# Side-chain changes in a nanobody against a clostridial HypC-family chaperone

Target, a HypC/HybG/HupF family hydrogenase formation chaperone from Clostridia: MCVALPGRVVSVEGTTAAVDFQGNTVRAEAGLVRVKPGDQVLVHAGCILQVLSETEGRQLRELFEELEEIAGEGNS

Starting binder, a 124-residue nanobody: QVQLQESGGGLVQAGDSLRLSCAASGRTSRIAEMGWFRQAPGKEREFVAGILVIVGYTHYADFVKGRFTISRDNVKNTVYLQMNSLKPEDTAVYYCAASRFMILSPSPEFYNYWGQGTQVTVSS

Structure prediction before any mutation:
Amino acid sequence: MCVALPGRVVSVEGTTAAVDFQGNTVRAEAGLVRVKPGDQVLVHAGCILQVLSETEGRQLRELFEELEEIAGEGNS
Amino acid sequence: QVQLQESGGGLVQAGDSLRLSCAASGRTSRIAEMGWFRQAPGKEREFVAGILVIVGYTHYADFVKGRFTISRDNVKNTVYLQMNSLKPEDTAVYYCAASRFMILSPSPEFYNYWGQGTQVTVSS
Repeated sequence: MCVALPGRVVSVEGTTAAVDFQGNTVRAEAGLVRVKPGDQVLVHAGCILQVLSETEGRQLRELFEELEEIAGEGNS
Repeated sequence: QVQLQESGGGLVQAGDSLRLSCAASGRTSRIAEMGWFRQAPGKEREFVAGILVIVGYTHYADFVKGRFTISRDNVKNTVYLQMNSLKPEDTAVYYCAASRFMILSPSPEFYNYWGQGTQVTVSS
């Protein structure tokens, strides 16, 4: 199962971008969406799907905090 | 938990439009994606459309070809399926489904919650 995740663009090289996910940098395809360093983005299956507004980024972070709580409960 | 209730199904003529609604209740803060599936008699349940509820990103099955549009109202925790240019082959029970994850997949096994379905019948 491949889930979409929010990240932040660190750098752009041609049609790819380096995207940070909580300190882990991964390369993603950027040819579908114009991005720049500092953008918050939604990534799925190695591809940037869209740039996120500040509000969208915050709402997604809140959702992932709740999912982390569920996962932490399962791990304990 | 999460409950999903579909509405808006019915009998229509080919070429008509119909709008389905799916209202979510319960622990809706845990829903990341909602979508629609359909099942015709003798067939397996197939994906129609999905929407990521926070960002509004949509995805569709190939057979939709722009005829159907999924949308959301996050204040009401409701998604809609606007179905235009209906054909007899669109006749099916339409199910609302939801996932706790942003899956972007047509596979029904990745959806955690399901409605009871609403019948759509398109006569020729």

The site on the target comprised the N-terminal residues Met1 to Ala4, a strand surface (Leu42, His44, Leu49, Gln50) with neighbouring Leu52, and a helical stretch from Glu56 to Ile70. The nanobody met it with all three CDR loops. Residues are numbered sequentially along each chain, without an antibody numbering scheme. Every structure and outcome here was computed, and none was measured.

## 1. F110Y

The binder's Phe110, in CDR3, rested against the target's Met1. What F110Y produced was essentially unaltered predicted binding, so the starting sequence remained the working design. Tyrosine kept the Met1 contact, and the binder's Ile103 now reached Met1 too. The shared ring probably did the packing, with the hydroxyl adding little.

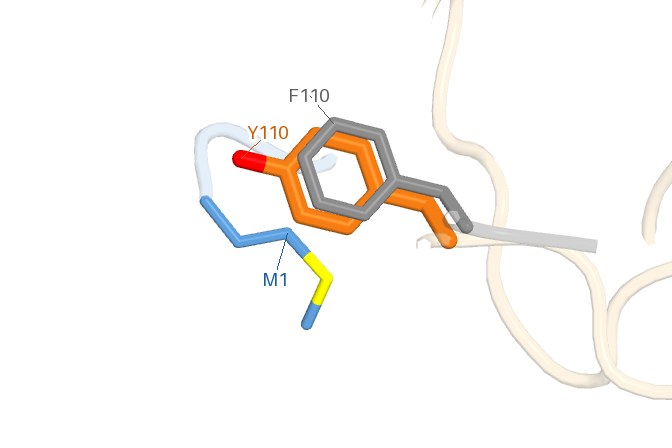
F110Y beside the target's Met1, with the old side chain in gray, the new one in orange and target residues in blue. Only one of the repeated predictions is pictured each time, with dashes for its possible hydrogen bonds; the text follows the consensus of the predictions, so the two can differ.

## 2. R100K

Arg100 in CDR3 only grazed the target's Leu67 and Ile70. Predicted affinity after R100K stood about level with that of the working design, and arginine stayed. Lysine brushed Leu67 alone. Exchanging one long, positive side chain for another presumably mattered little at so marginal a contact.

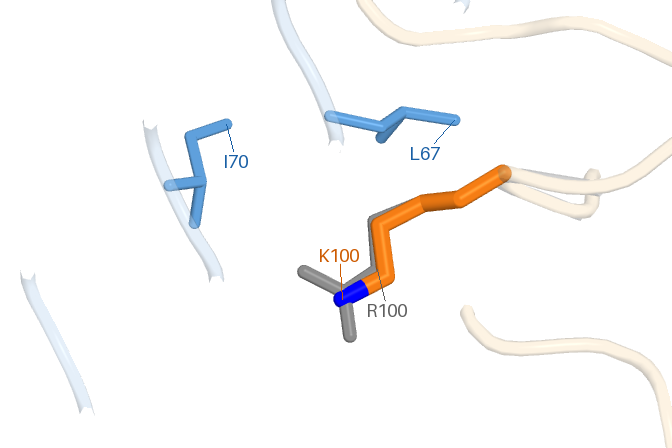
R100K with the target's Leu67 and Ile70.

## 3. R30L

Arg30 in CDR1 lay against the target's Glu66 and Ile70 and formed a salt bridge with Glu66. The R30L variant was expected to bind on par with the working design and was not adopted. Leucine touched the same residues, while the binder's Arg27 took over the salt bridge. That handover may have covered for the lost charge, or the bridge may have contributed little.

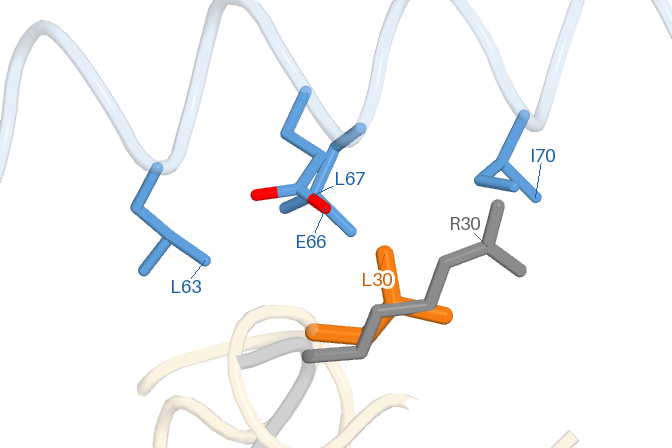
R30L with the target's Leu63, Glu66, Leu67 and Ile70.

## 4. V55Y

Val55 in CDR2 sat among the target's Gln50, Leu52, Glu56 and Leu60. V55Y produced far weaker predicted binding, and valine was retained. The variant could not be placed reliably on the target, so its contacts were unknown. A large aromatic ring was probably too much for the space that valine had occupied.

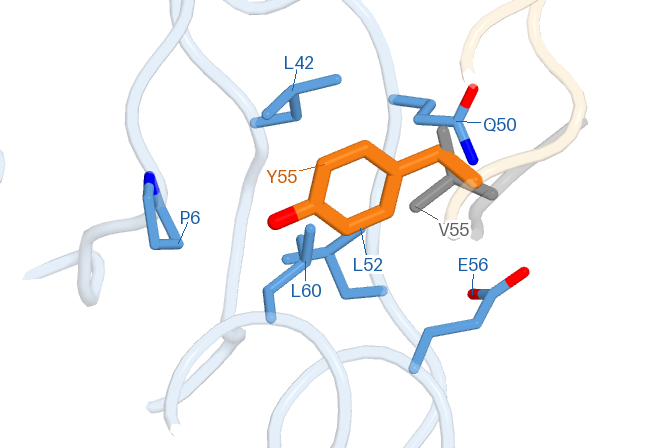
V55Y laid onto the earlier design's pose, with target residues including Gln50, Leu52, Glu56 and Leu60.

## 5. I54Q

Ile54 in CDR2 leaned on the target's helix at Gln59, Leu60 and Leu63. Modelled affinity after I54Q fell below that of the working design, and the change was dropped. No trustworthy arrangement of the complex emerged. A polar amide was likely a poor partner for the leucines, which offer no side-chain hydrogen bonds.

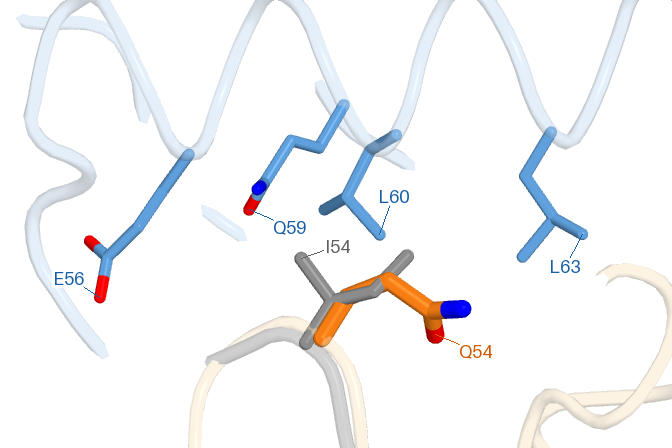
I54Q with the target's Glu56, Gln59, Leu60 and Leu63.

## 6. I103F

Ile103 in CDR3 made a hydrogen bond from its backbone to the target's His44. The I103F variant was predicted to bind more strongly and became the working design. Phenylalanine preserved that bond and added packing against the target's Met1 and Val3. Its broad ring apparently covered nonpolar surface at the N-terminus that isoleucine had left largely unused.

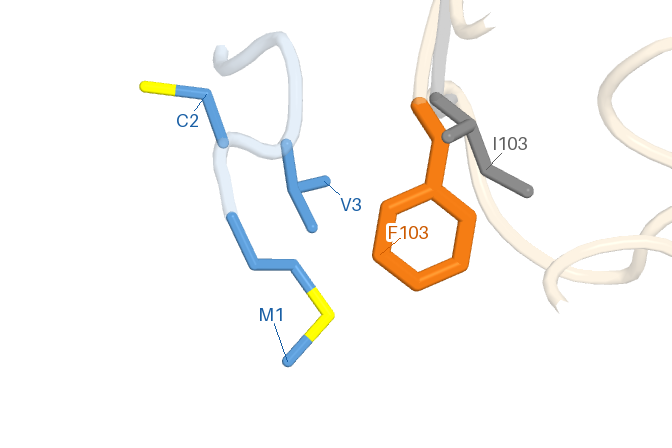
I103F with the target's Met1, Cys2 and Val3.

## 7. F101L

In the new working design, the binder's Phe101 contacted the target's Leu67. F101L produced tighter predicted binding and was carried forward alongside I103F. Leucine held on to Leu67 and also reached the target's Val3, which Phe101 had touched in the starting design. With a ring now at position 103, a smaller hydrophobic side chain may have fitted this gap more comfortably.

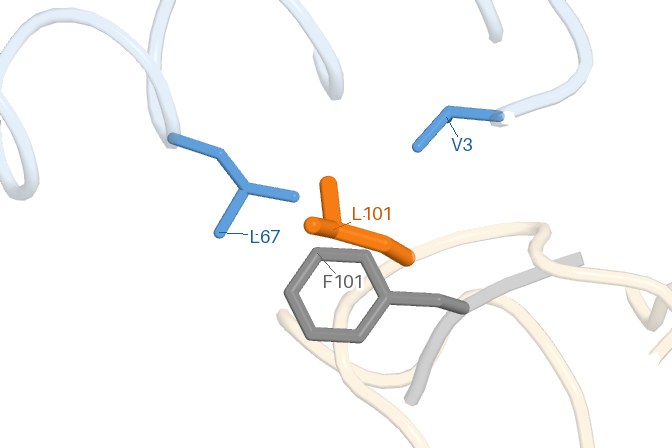
F101L with the target's Val3 and Leu67.

## 8. Y57T

Tyr57 in CDR2 lay on the target's Leu49. Computed affinity after Y57T stood below that of the working design, so tyrosine remained. Threonine formed a hydrogen bond with the target's Gln50 but gave up Leu49. The new polar contact seemingly could not repay the loss of a ring over a hydrophobic side chain.

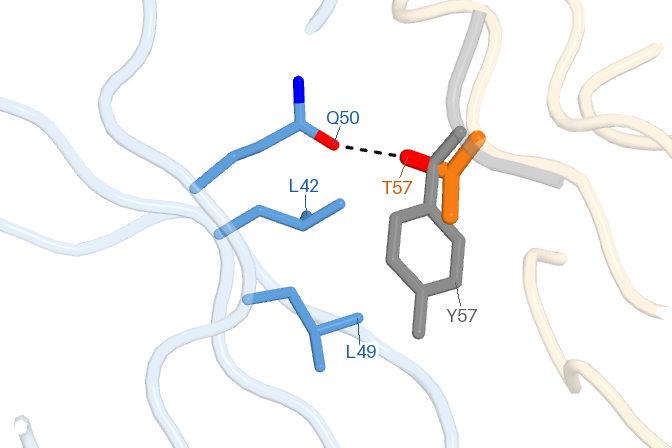
Y57T with the target's Leu42, Leu49 and Gln50.

## 9. F103L

The binder's Phe103 covered the target's Met1 and Val3, with its backbone bonded to His44. The F103L variant was expected to bind more weakly than the working design and was set aside. Leucine kept Met1 and the hydrogen bond but missed Val3, and the binder's Leu101 lost contact with the target's Leu67. Both isoleucine and leucine had now trailed phenylalanine, suggesting that the ring's size and flat shape mattered beyond hydrophobicity alone.

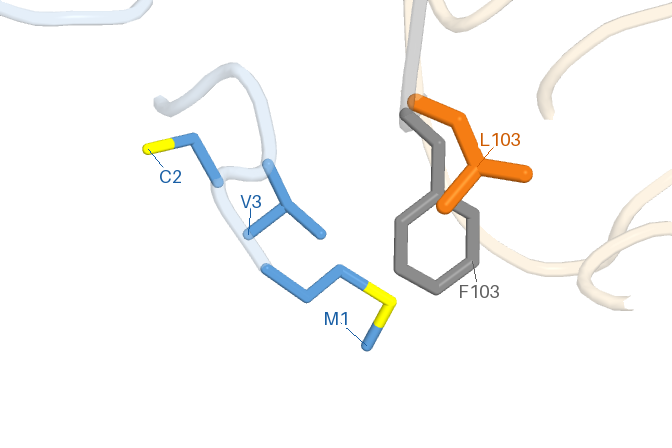
F103L with the target's Met1, Cys2 and Val3.

## 10. L52M

The binder's own Leu52, in CDR2, made only glancing contact with the target's Leu42. What L52M produced was weaker predicted binding, and leucine stayed. Methionine nevertheless settled against Leu42, and the binder's Met102 gained contact with the target's Phe64. These added contacts did not explain the decline.

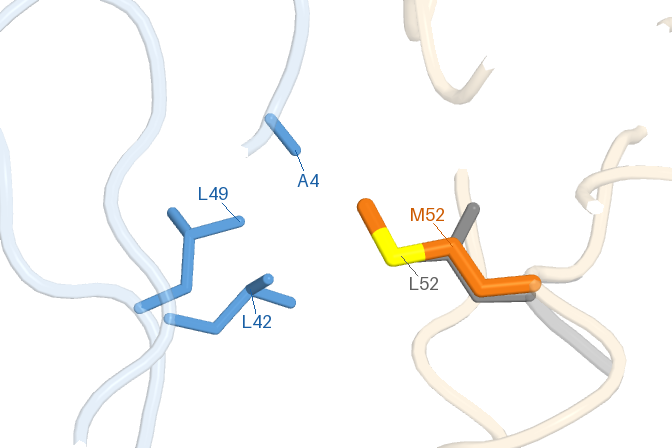
L52M with the target's Ala4, Leu42 and Leu49.

## 11. L104S

Leu104 in CDR3 pressed against the target's His44. Predicted affinity after L104S stood far below that of the working design, which was left as it was. The model gave no dependable binding position for this variant. Small, polar serine presumably removed nonpolar bulk that had seated CDR3 against the histidine ring.

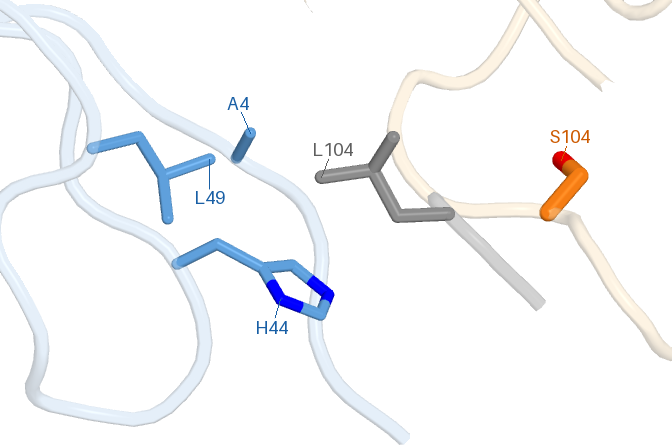
L104S laid onto the earlier design's pose, with the target's Ala4, His44 and Leu49.

## 12. I54F

The binder's Ile54 still rested on the target's Gln59, Leu60 and Leu63. The I54F variant was predicted to bind less strongly than the working design and was not kept. Phenylalanine touched the same residues, so the contacts alone did not account for the result. Taken with I54Q, it suggested a preference for a compact, branched hydrocarbon on this helical face.

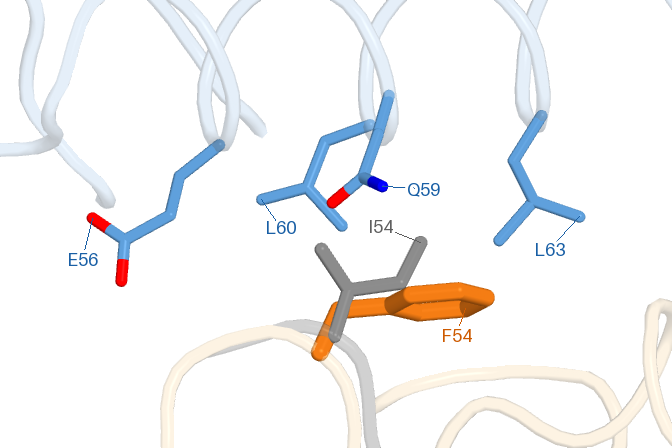
I54F with the target's Glu56, Gln59, Leu60 and Leu63.

## 13. V55T

The binder's Val55 remained among the target's Gln50, Leu52, Glu56 and Leu60. V55T produced tighter predicted binding and joined I103F and F101L in the working design. Threonine hydrogen-bonded to Gln50 and packed against Gln50 and Glu56, letting go of the leucines. Elsewhere, the binder's Ile54, Tyr57 and Met102 gained contacts with the target's Glu56, Gln50 and Phe64, respectively. Threonine is close to valine in size, so it probably supplied a partner for the Gln50 amide without the crowding suspected for tyrosine.

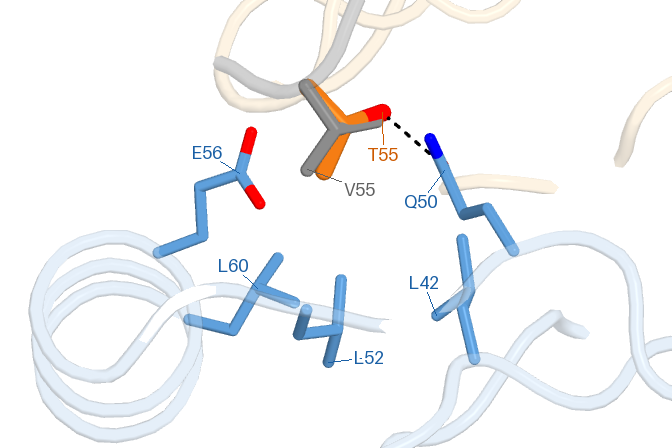
V55T with the target's Leu42, Gln50, Leu52, Glu56 and Leu60.

## 14. T55P

The binder's Thr55 touched the target's Glu56 and shared a hydrogen bond with Gln50. Modelled affinity after T55P stood below that of the working design, and threonine was retained. Proline packed against the target's Leu42, Gln50, Leu52 and Glu56, but the hydrogen bond disappeared, as did the contact between the binder's Tyr57 and Gln50. Wider packing apparently did not replace the hydroxyl, and proline may also have constrained the loop.

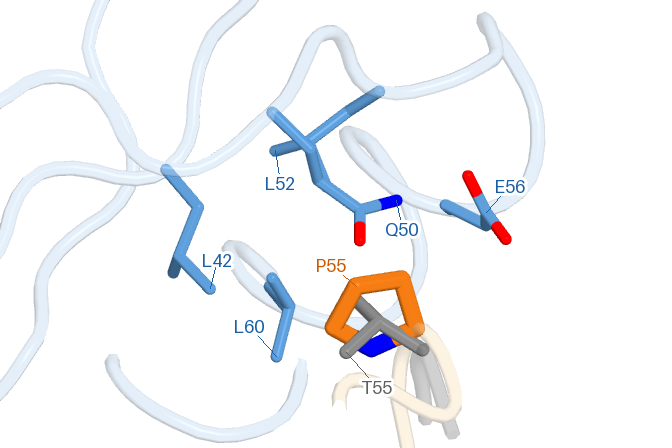
T55P with the target's Leu42, Gln50, Leu52, Glu56 and Leu60.

## 15. Y57F

The binder's Tyr57 now lay across the target's Leu49 and Gln50. The Y57F variant was expected to bind about as well as the working design, so tyrosine stayed. Phenylalanine maintained both contacts, and the binder's Met102 picked up the target's Leu42. Read alongside Y57T, this pointed to the ring as the useful part and the hydroxyl as dispensable.

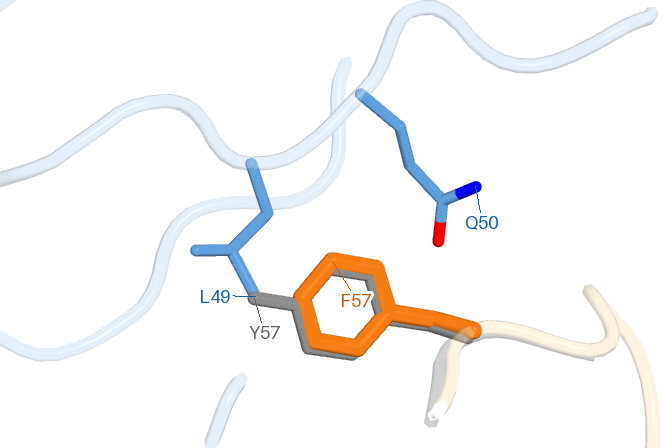
Y57F with the target's Leu49 and Gln50.

## 16. R30H

By this stage the binder's Arg30 rested on the target's Ile70, without its earlier salt bridge. R30H left predicted binding essentially unaltered and was not adopted. Histidine contacted the target's Glu66 as well as Ile70. Since leucine had also been tolerated, this position seemed to need neither a positive charge nor one particular shape.

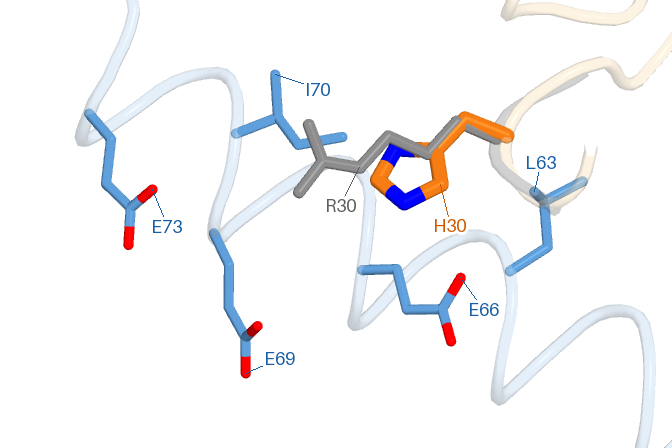
R30H with the target's Leu63, Glu66, Glu69, Ile70 and Glu73.

## What the predictions favor against this target

The best design overall was variant 13, carrying V55T, F101L and I103F. It was predicted to bind far better than the starting nanobody, and its interface was modelled with confidence.

Final sequence: QVQLQESGGGLVQAGDSLRLSCAASGRTSRIAEMGWFRQAPGKEREFVAGILVITGYTHYADFVKGRFTISRDNVKNTVYLQMNSLKPEDTAVYYCAASRLMFLSPSPEFYNYWGQGTQVTVSS

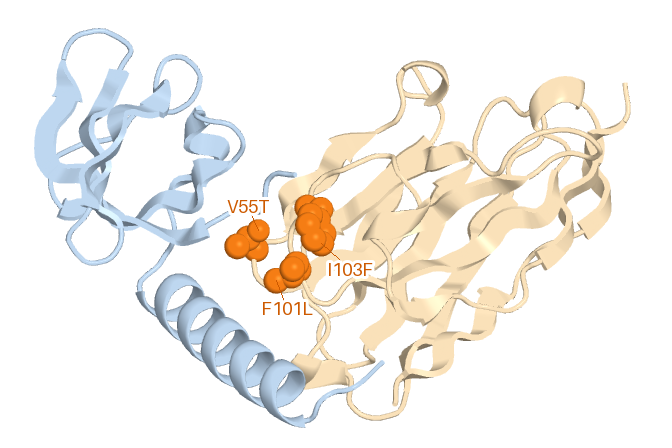
The whole final complex, with the target in pale blue, the binder in pale orange and the side chains that differ from the start as orange spheres.

In CDR3, the predictions favored hydrophobic side chains of matched size: leucine at 101 against the target's Val3 and Leu67, phenylalanine at 103 over Met1 and Val3, and leucine at 104 against His44. The binder's Met102, never varied, packed against the target's Ala4, Leu60 and Phe64. Backbone hydrogen bonds ran from binder positions 102 and 103 to the target's Ala4 and His44, respectively.

In CDR2, they favored isoleucine at 54 against the target's Leu60 and Leu63, a small hydrogen-bonding threonine at 55 facing Gln50, and an aromatic ring at 57 over Leu49. Binder positions 30, 100 and 110 tolerated the substitutions tried, with no clear gain.

The changes most strongly disfavored by the predictions were a bulky tyrosine at binder position 55 and a small, polar serine at 104. The predictions also advised against methionine at 52, glutamine or phenylalanine at 54, proline at 55, and giving up the ring at 57 or 103.